Scientist: The target is a CsoR family transcriptional regulator from an unclassified Spirochaetota bacterium, possibly just one domain of it: MAHDEQACTACCRKTERPDELKKALDARLARIEGQARGLRRLIAEDAYCDEVLAQISAARAALGKASLVVLEHHMKHCLIDRVRAGDDDIVEELVVTLGRMI

The starting design is a 66-residue minibinder: SLAEDNLSPKERKKIAKELREMVKKNAPKYSALSIDIARRIIRFFEKGDLSLKIAMILLKKALKPR

A model of the two together, with the target as the first chain:
Amino acid sequence: MAHDEQACTACCRKTERPDELKKALDARLARIEGQARGLRRLIAEDAYCDEVLAQISAARAALGKASLVVLEHHMKHCLIDRVRAGDDDIVEELVVTLGRMI
Amino acid sequence: SLAEDNLSPKERKKIAKELREMVKKNAPKYSALSIDIARRIIRFFEKGDLSLKIAMILLKKALKPR
């Protein structure tokens, strides 16, 4: 019969996202892909280390901003209702998630 | 439970202002990402989406010194 729903949910969990959010995140990630390609060119062209490190810092910041978009949507649409319902396990899950981001 | 507190919207706004000032005063201790996360947690608390107890748990995690 079907896969154990609890085990599958625990390891195969998905978050449904509105198309506008998917589009916004994809655009941010596309810009980050461009930044990575630019870094590859800078390395190949023996660009000065300060220039390379500045571009790496910019890419890290862009990923940080993308992660905030994901986090905010997750909190608004997945977590706050469970927190209000007294689901203490969701609070601990969020603490772990924050630890990964920082 | 952790989800409940007795704070009025006015009290939430006052506490949120105090938390924002604490983050500002201690900003050199934290990364830009930690500060951005903390500000989002404070906003959720101010709007009533989080109890103070939960907001403080999350802020403690987000505001680890670098």
């Amino acid at each position: 019969m079907a896969h154990d729903e609890q085990a599958c949910t625990a390891c195969c969990r998905k978050t449904e996202r509105p198309d506008e959010l998917k589009k916004a995140l994809d655009a941010r990630l596309a810009r980050i892909e461009g930044q990575a390609r630019g870094l590859r060119r800078l390395i190949a062209e023996d660009a000065y280390c300060d220039e390379v490190l500045a571009q790496i810092s910019a890419a890290r910041a862009a990923l940080g901003k993308a992660s905030l978009v994901v986090l905010e949507h997750h909190m608004k649409h997945c977590l706050i209702d469970r927190v209000r319902a007294g689901d203490d396990d969701i609070v601990e899950e969020l603490v772990v998630t924050l630890g990964r981001m920082i | 439970s952790l989800a409940e507190d007795n704070l009025s919207p006015k009290e939430r706004k006052k506490i949120a202002k105090e938390l924002r000032e604490m983050v500002k005063k201690n900003a050199p201790k934290y990364s830009a990402l930690s500060i951005d996360i903390a500000r989002r947690i404070i906003r959720f608390f101010e709007k009533g989406d989080l109890s103070l107890k939960i907001a403080m748990i999350l802020l403690k995690k987000a505001l680890k010194p670098r």

How does it sit?

Colleague: All structures and binding effects here are computed, not measured. The binder lays its second and third helices against the target's stretch from G64 to I102, so every lower-numbered residue I mention is the binder's. L33, I37, F44, I54 and L58 meet largely nonpolar surface, while R40 and D49 form salt bridges with target E72 and R84.

Scientist: Compare L33H with the starting design: which is predicted to bind more tightly?

Colleague: The starting design, by far. L33 rests against target G64, but with histidine the binder has no reliably predicted placement. A polar ring may suit that spot poorly.

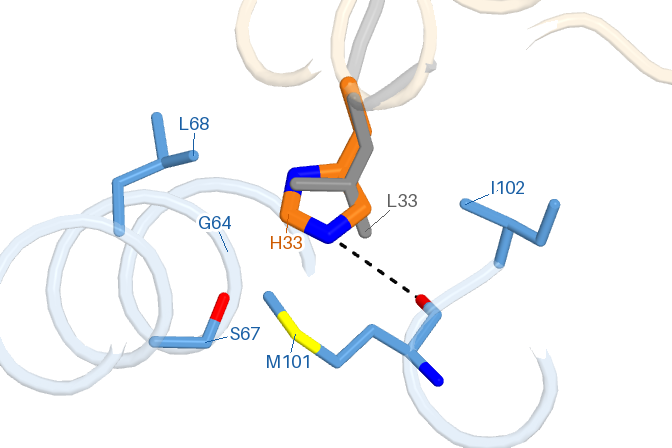
L33H near target G64, L68 and M101, with the old side chain gray, the new one orange and target residues blue. These views use one predicted model apiece and draw its polar contacts as dashes; the description keeps to bonds found in a majority of the models.

Scientist: Does L58F hurt or help predicted binding?

Colleague: Neither. On helix 3, leucine contacts target L94 and L98. Phenylalanine also reaches M75, L79, V91 and V95, so the ring fits, though without a clear benefit.

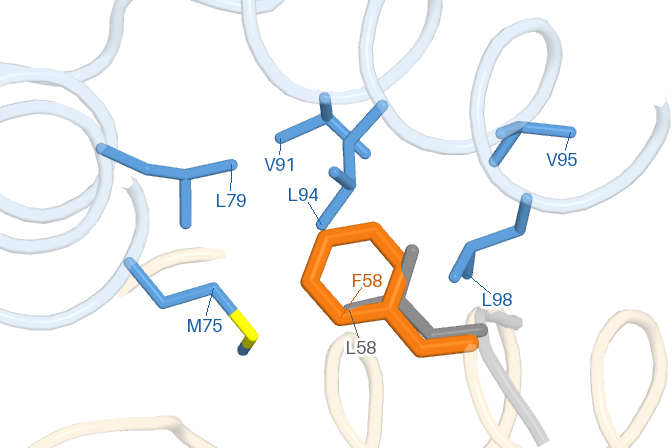
L58F among target M75, L79, V91, L94, V95 and L98.

Scientist: Do L33H and L58F together strengthen binding?

Colleague: No, predicted binding gets much weaker, and again the binder's position is uncertain. The single substitutions point to histidine as the cause.

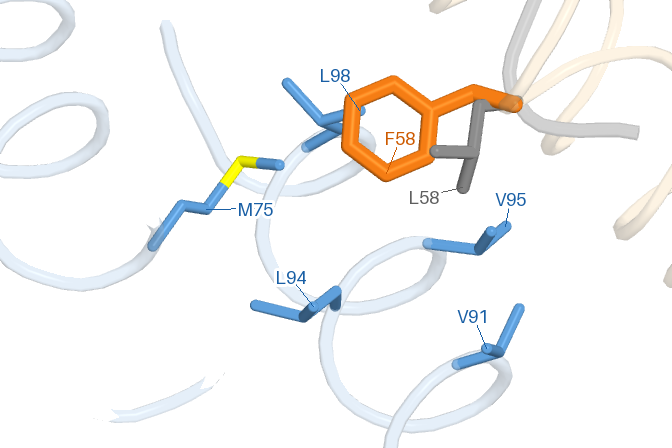
L58F near target M75, V91, L94, V95 and L98.

Scientist: Does S34L with D36A, both on helix 2, disrupt association?

Colleague: Yes, it is predicted to suffer. L34 leans on target I102, which serine only grazed, and A36 keeps aspartate's contact with L68. Those contacts don't explain the loss, and I can't separate the substitutions.

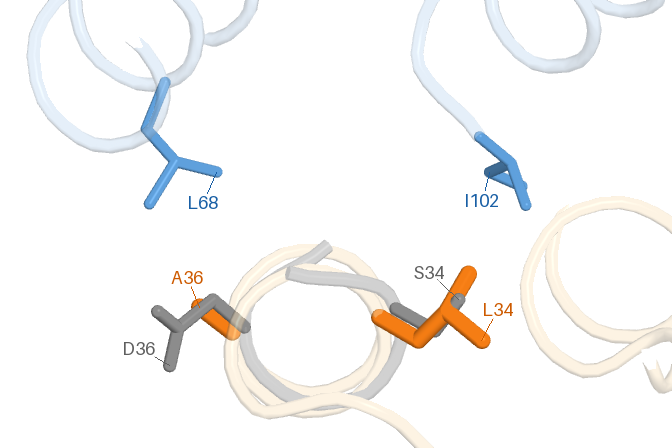
S34L and D36A beside target I102 and L68.

Scientist: Which should bind more tightly, A3G or the starting design?

Colleague: They look equivalent in the prediction. Alanine, in the N-terminal loop, touches target R84, whereas glycine just brushes V83. That methyl group seems dispensable.

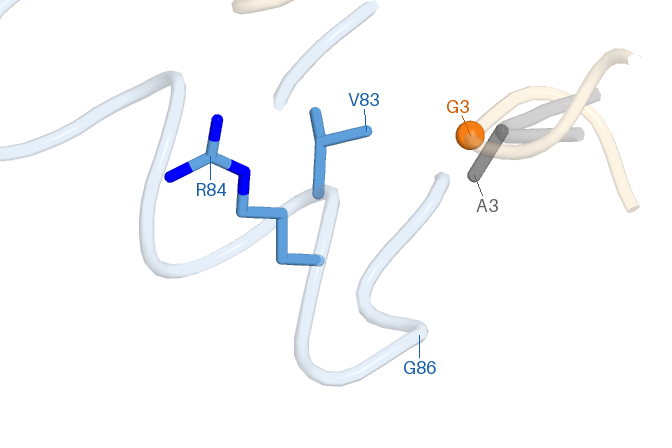
A3G near target V83 and R84.

Scientist: Is R40F expected to hurt or help?

Colleague: Neither. The salt bridge to target E72 goes, and the ring lies against L68 and E72 instead. The added packing may offset the lost charge pair.

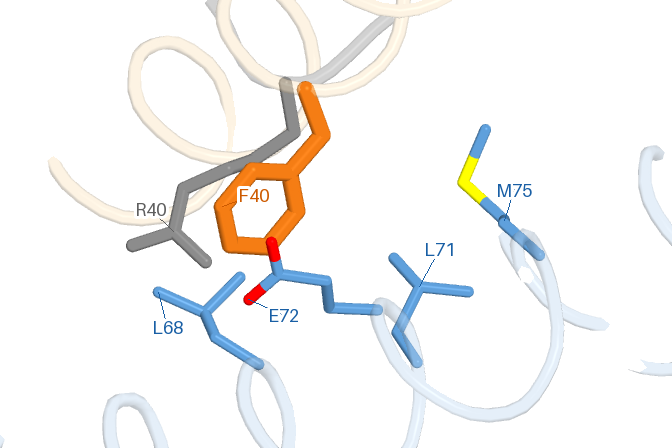
R40F beside target L68 and E72.

Scientist: Does I37W strengthen binding?

Colleague: No, predicted binding weakens. Isoleucine on helix 2 contacts target L71 and M101. Tryptophan keeps L71, loses M101 and reaches L68, L98 and I102. Its bulk may keep the helices from seating well.

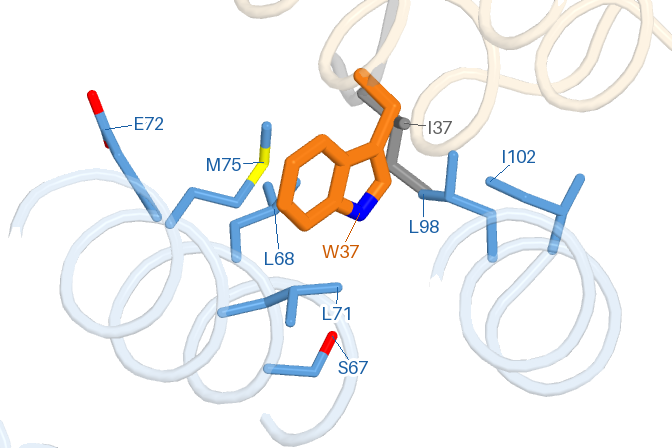
I37W among target L68, L71, L98 and I102.

Scientist: Does A62V disrupt association?

Colleague: No, it is predicted to promote it. Alanine, late in helix 3, hardly reaches target I102, while valine settles against L98, plausibly filling a small hydrophobic gap. This becomes the working design.

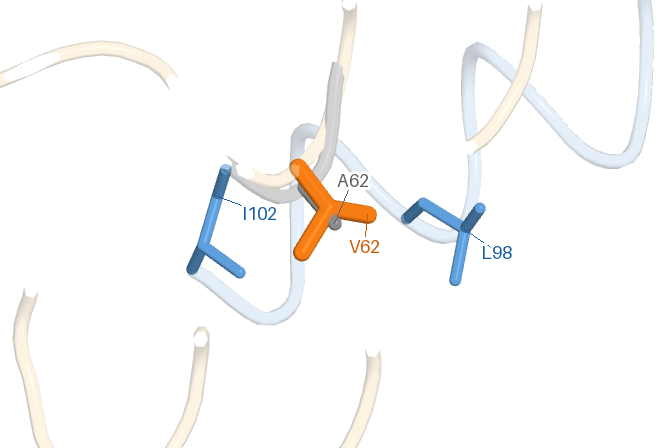
A62V beside target L98 and I102.

Scientist: Add L33M and V62L. Which binds more tightly, that or the working design?

Colleague: The working design, by prediction. M33 extends beyond target G64 to L68 and M101, and L62 adds I102 to L98, but binder D49 loses its salt bridge with R84. Either longer side chain might shift the binder.

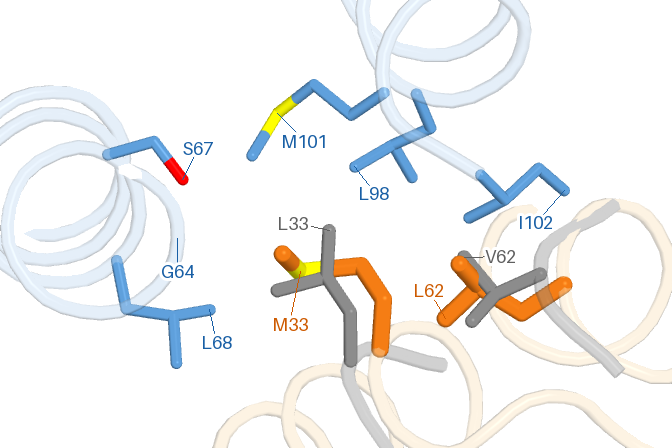
L33M and V62L near target G64, L68, L98, M101 and I102.

Scientist: With V62 in place, does L33H hurt or help?

Colleague: It hurts predicted binding greatly. Histidine keeps the contact with target G64 and hydrogen-bonds to the M101 backbone, but binder I37 loses L71. The bond may not repay burying a polar group.

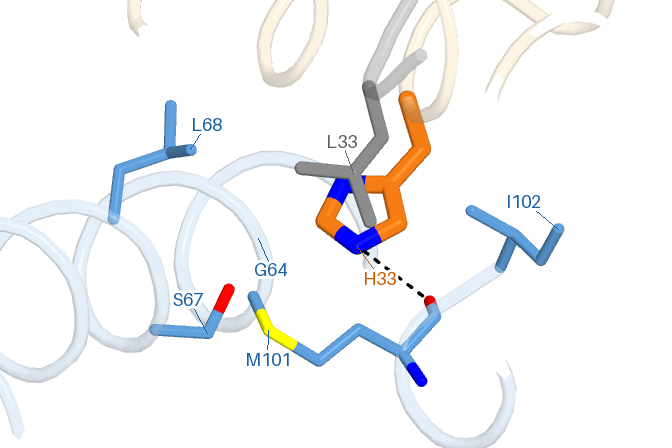
L33H near target G64 and M101.

Scientist: Does R40I with L58F strengthen binding?

Colleague: Yes, predicted binding strengthens, and this becomes the working design, with V62 retained. I40 meets target L68 and M75, while binder R43 takes over the salt bridge to E72. F58 adds L79, V91 and V95 to leucine's contacts. The hydrophobic patch looks more fully covered, but L58F alone was neutral earlier and R40I is untested alone, so I can't divide the credit.

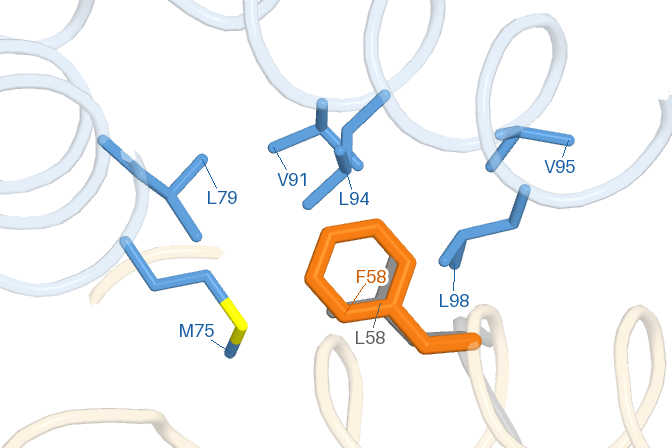
L58F among target L79, V91, L94, V95 and L98.

Scientist: Does L2R with E4K disrupt association?

Colleague: No, it looks unaffected in the model. Loop residue L2 touches target D88; arginine forms salt bridges with D88 and E92 and contacts V91. Position 4 has no lasting contact either way. Exposed salt bridges often add little, since water competes for the charges.

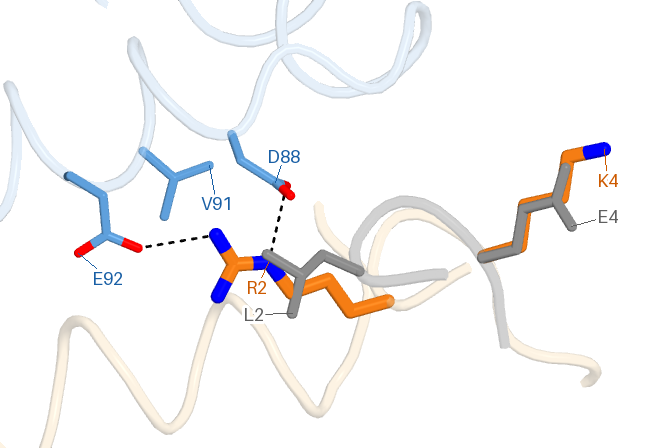
L2R and E4K, with target D88, V91 and E92.

Scientist: Which is expected to bind more tightly, S34N with I54V or the working design?

Colleague: The working design. N34 contacts target I102 more fully than serine, while shortening I54 on helix 3 keeps V91 but loses V83. Either substitution could be responsible.

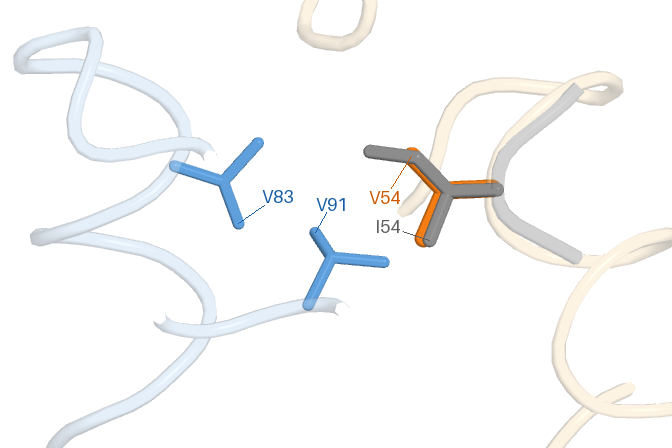
I54V beside target V83 and V91.

Scientist: Does L2R alone hurt or help?

Colleague: Neither, by prediction. It gives up leucine's contact with target D88 and forms nothing steady, so the earlier salt bridges look unreliable. Binder I54 loses V83 here too, which suggests that contact is not decisive by itself.

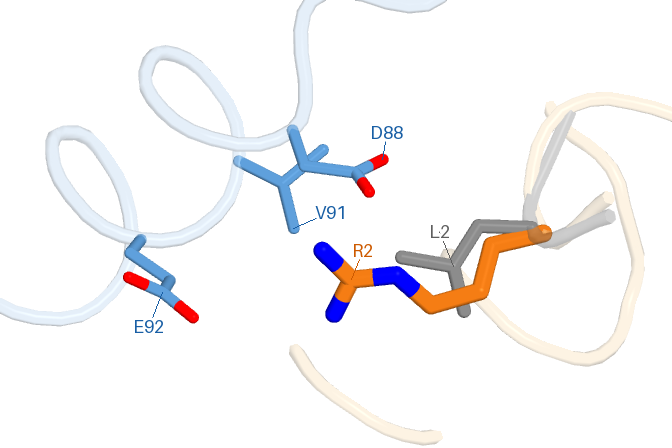
L2R near target D88, V91 and E92.

Scientist: Does F44A with F58Y strengthen binding?

Colleague: No, it is predicted to weaken it. F44 on helix 2 spans target E72, M75, K76 and I80, and alanine retains only M75. Y58 keeps phenylalanine's contacts, adds M75 and hydrogen-bonds to the V91 backbone. Removing the broad ring at 44 is a plausible cause, but so is putting a hydroxyl among nonpolar residues.

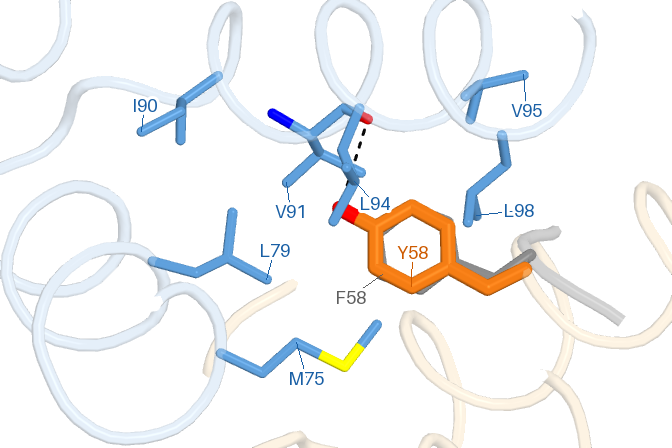
F58Y among target M75, L79, V91, L94, V95 and L98.

Scientist: Does L33H disrupt association now that I40 and F58 are present?

Colleague: Yes, the predicted association weakens, though less drastically than before. Histidine keeps leucine's contacts with target G64 and L68 and bonds to the M101 backbone, but binder I40 loses M75. Again the polar ring seems to disturb packing along its helix.

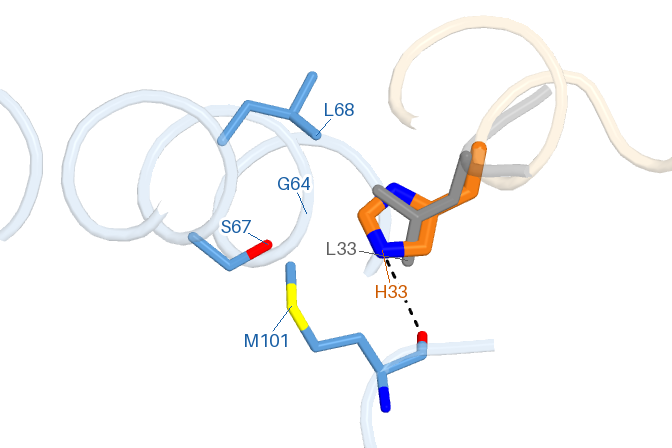
L33H near target G64, L68 and M101.

Scientist: Compare L33H plus K61E with the working design: which binds more tightly?

Colleague: The prediction favors the working design. H33 sits as before, and E61 on helix 3 keeps lysine's contacts with target V95 and G99 while adding L98. Binder I40 loses M75, and A3 and I54 lose V83. Histidine alone already causes a loss, so glutamate's own effect is unclear.

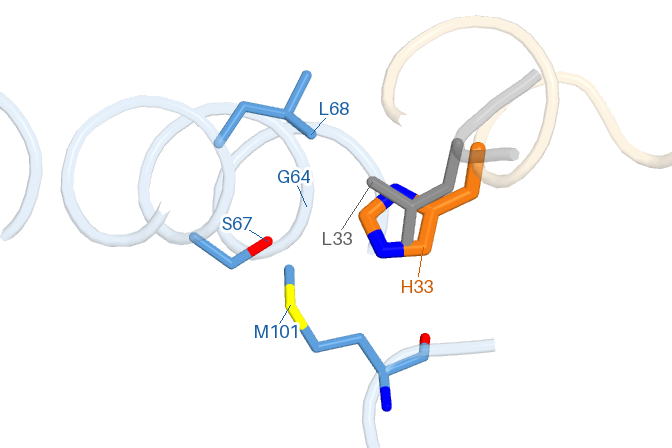
L33H beside target G64, L68 and M101.

Scientist: Does K53E hurt or help?

Colleague: Neither, in the model. This helix 3 position makes no sustained target contact with either charge, which probably explains the indifference.

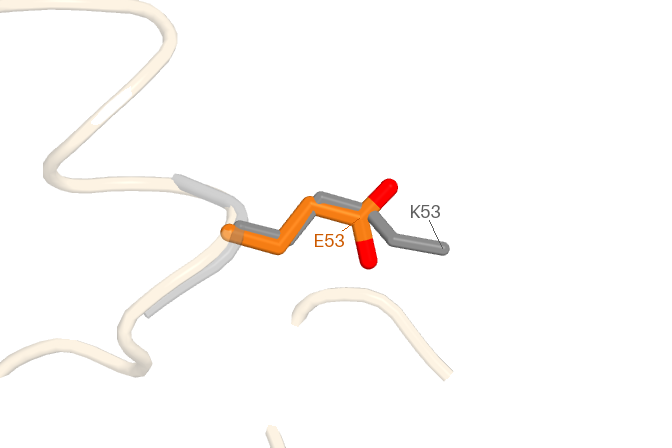
K53E, with no target residue close enough to be drawn.

Scientist: Which design is best overall?

Colleague: The working design carrying R40I, L58F and A62V. It has a confidently modelled interface and is predicted to bind far better than the start: SLAEDNLSPKERKKIAKELREMVKKNAPKYSALSIDIARIIIRFFEKGDLSLKIAMIFLKKVLKPR

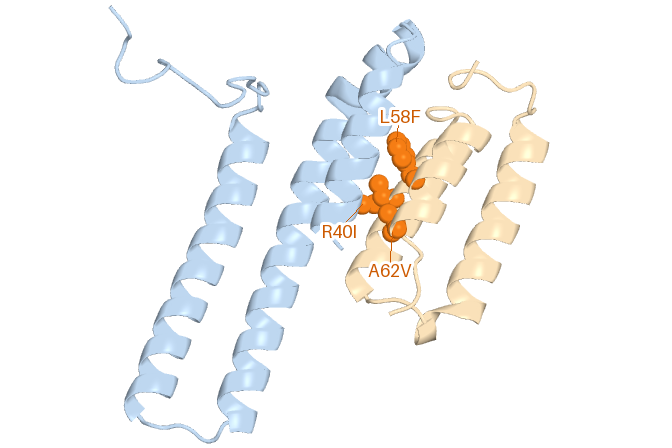
The final complex, with the target pale blue, the binder pale orange and side chains that differ from the start as orange spheres.

Scientist: So what does this target want from a binder?

Colleague: The predictions favor well-fitted hydrophobic side chains on both helices. On binder helix 2, that means leucine at 33 against target G64 and L68, isoleucine at 37 against L71 and M101, and phenylalanine at 44 across M75, K76 and I80. On helix 3, it means isoleucine at 54 by V91 and valine at 62 against L98. Isoleucine at 40 and phenylalanine at 58 are favored as a pair, while the evidence for 44 and 54 comes only from combined substitutions.

Charges border this patch, with binder D36, R43 and D49 pairing with target K65, E72 and R84. Changes at binder positions 2, 3, 4 and 53 make little predicted difference.

The predictions argue against histidine at 33 above all, and against tryptophan at 37. They also disfavor the pairs S34L with D36A, L33M with V62L, S34N with I54V, and F44A with F58Y. Extra contacts or a new hydrogen bond do not by themselves improve predicted binding here, so side-chain size and polarity need to suit each spot.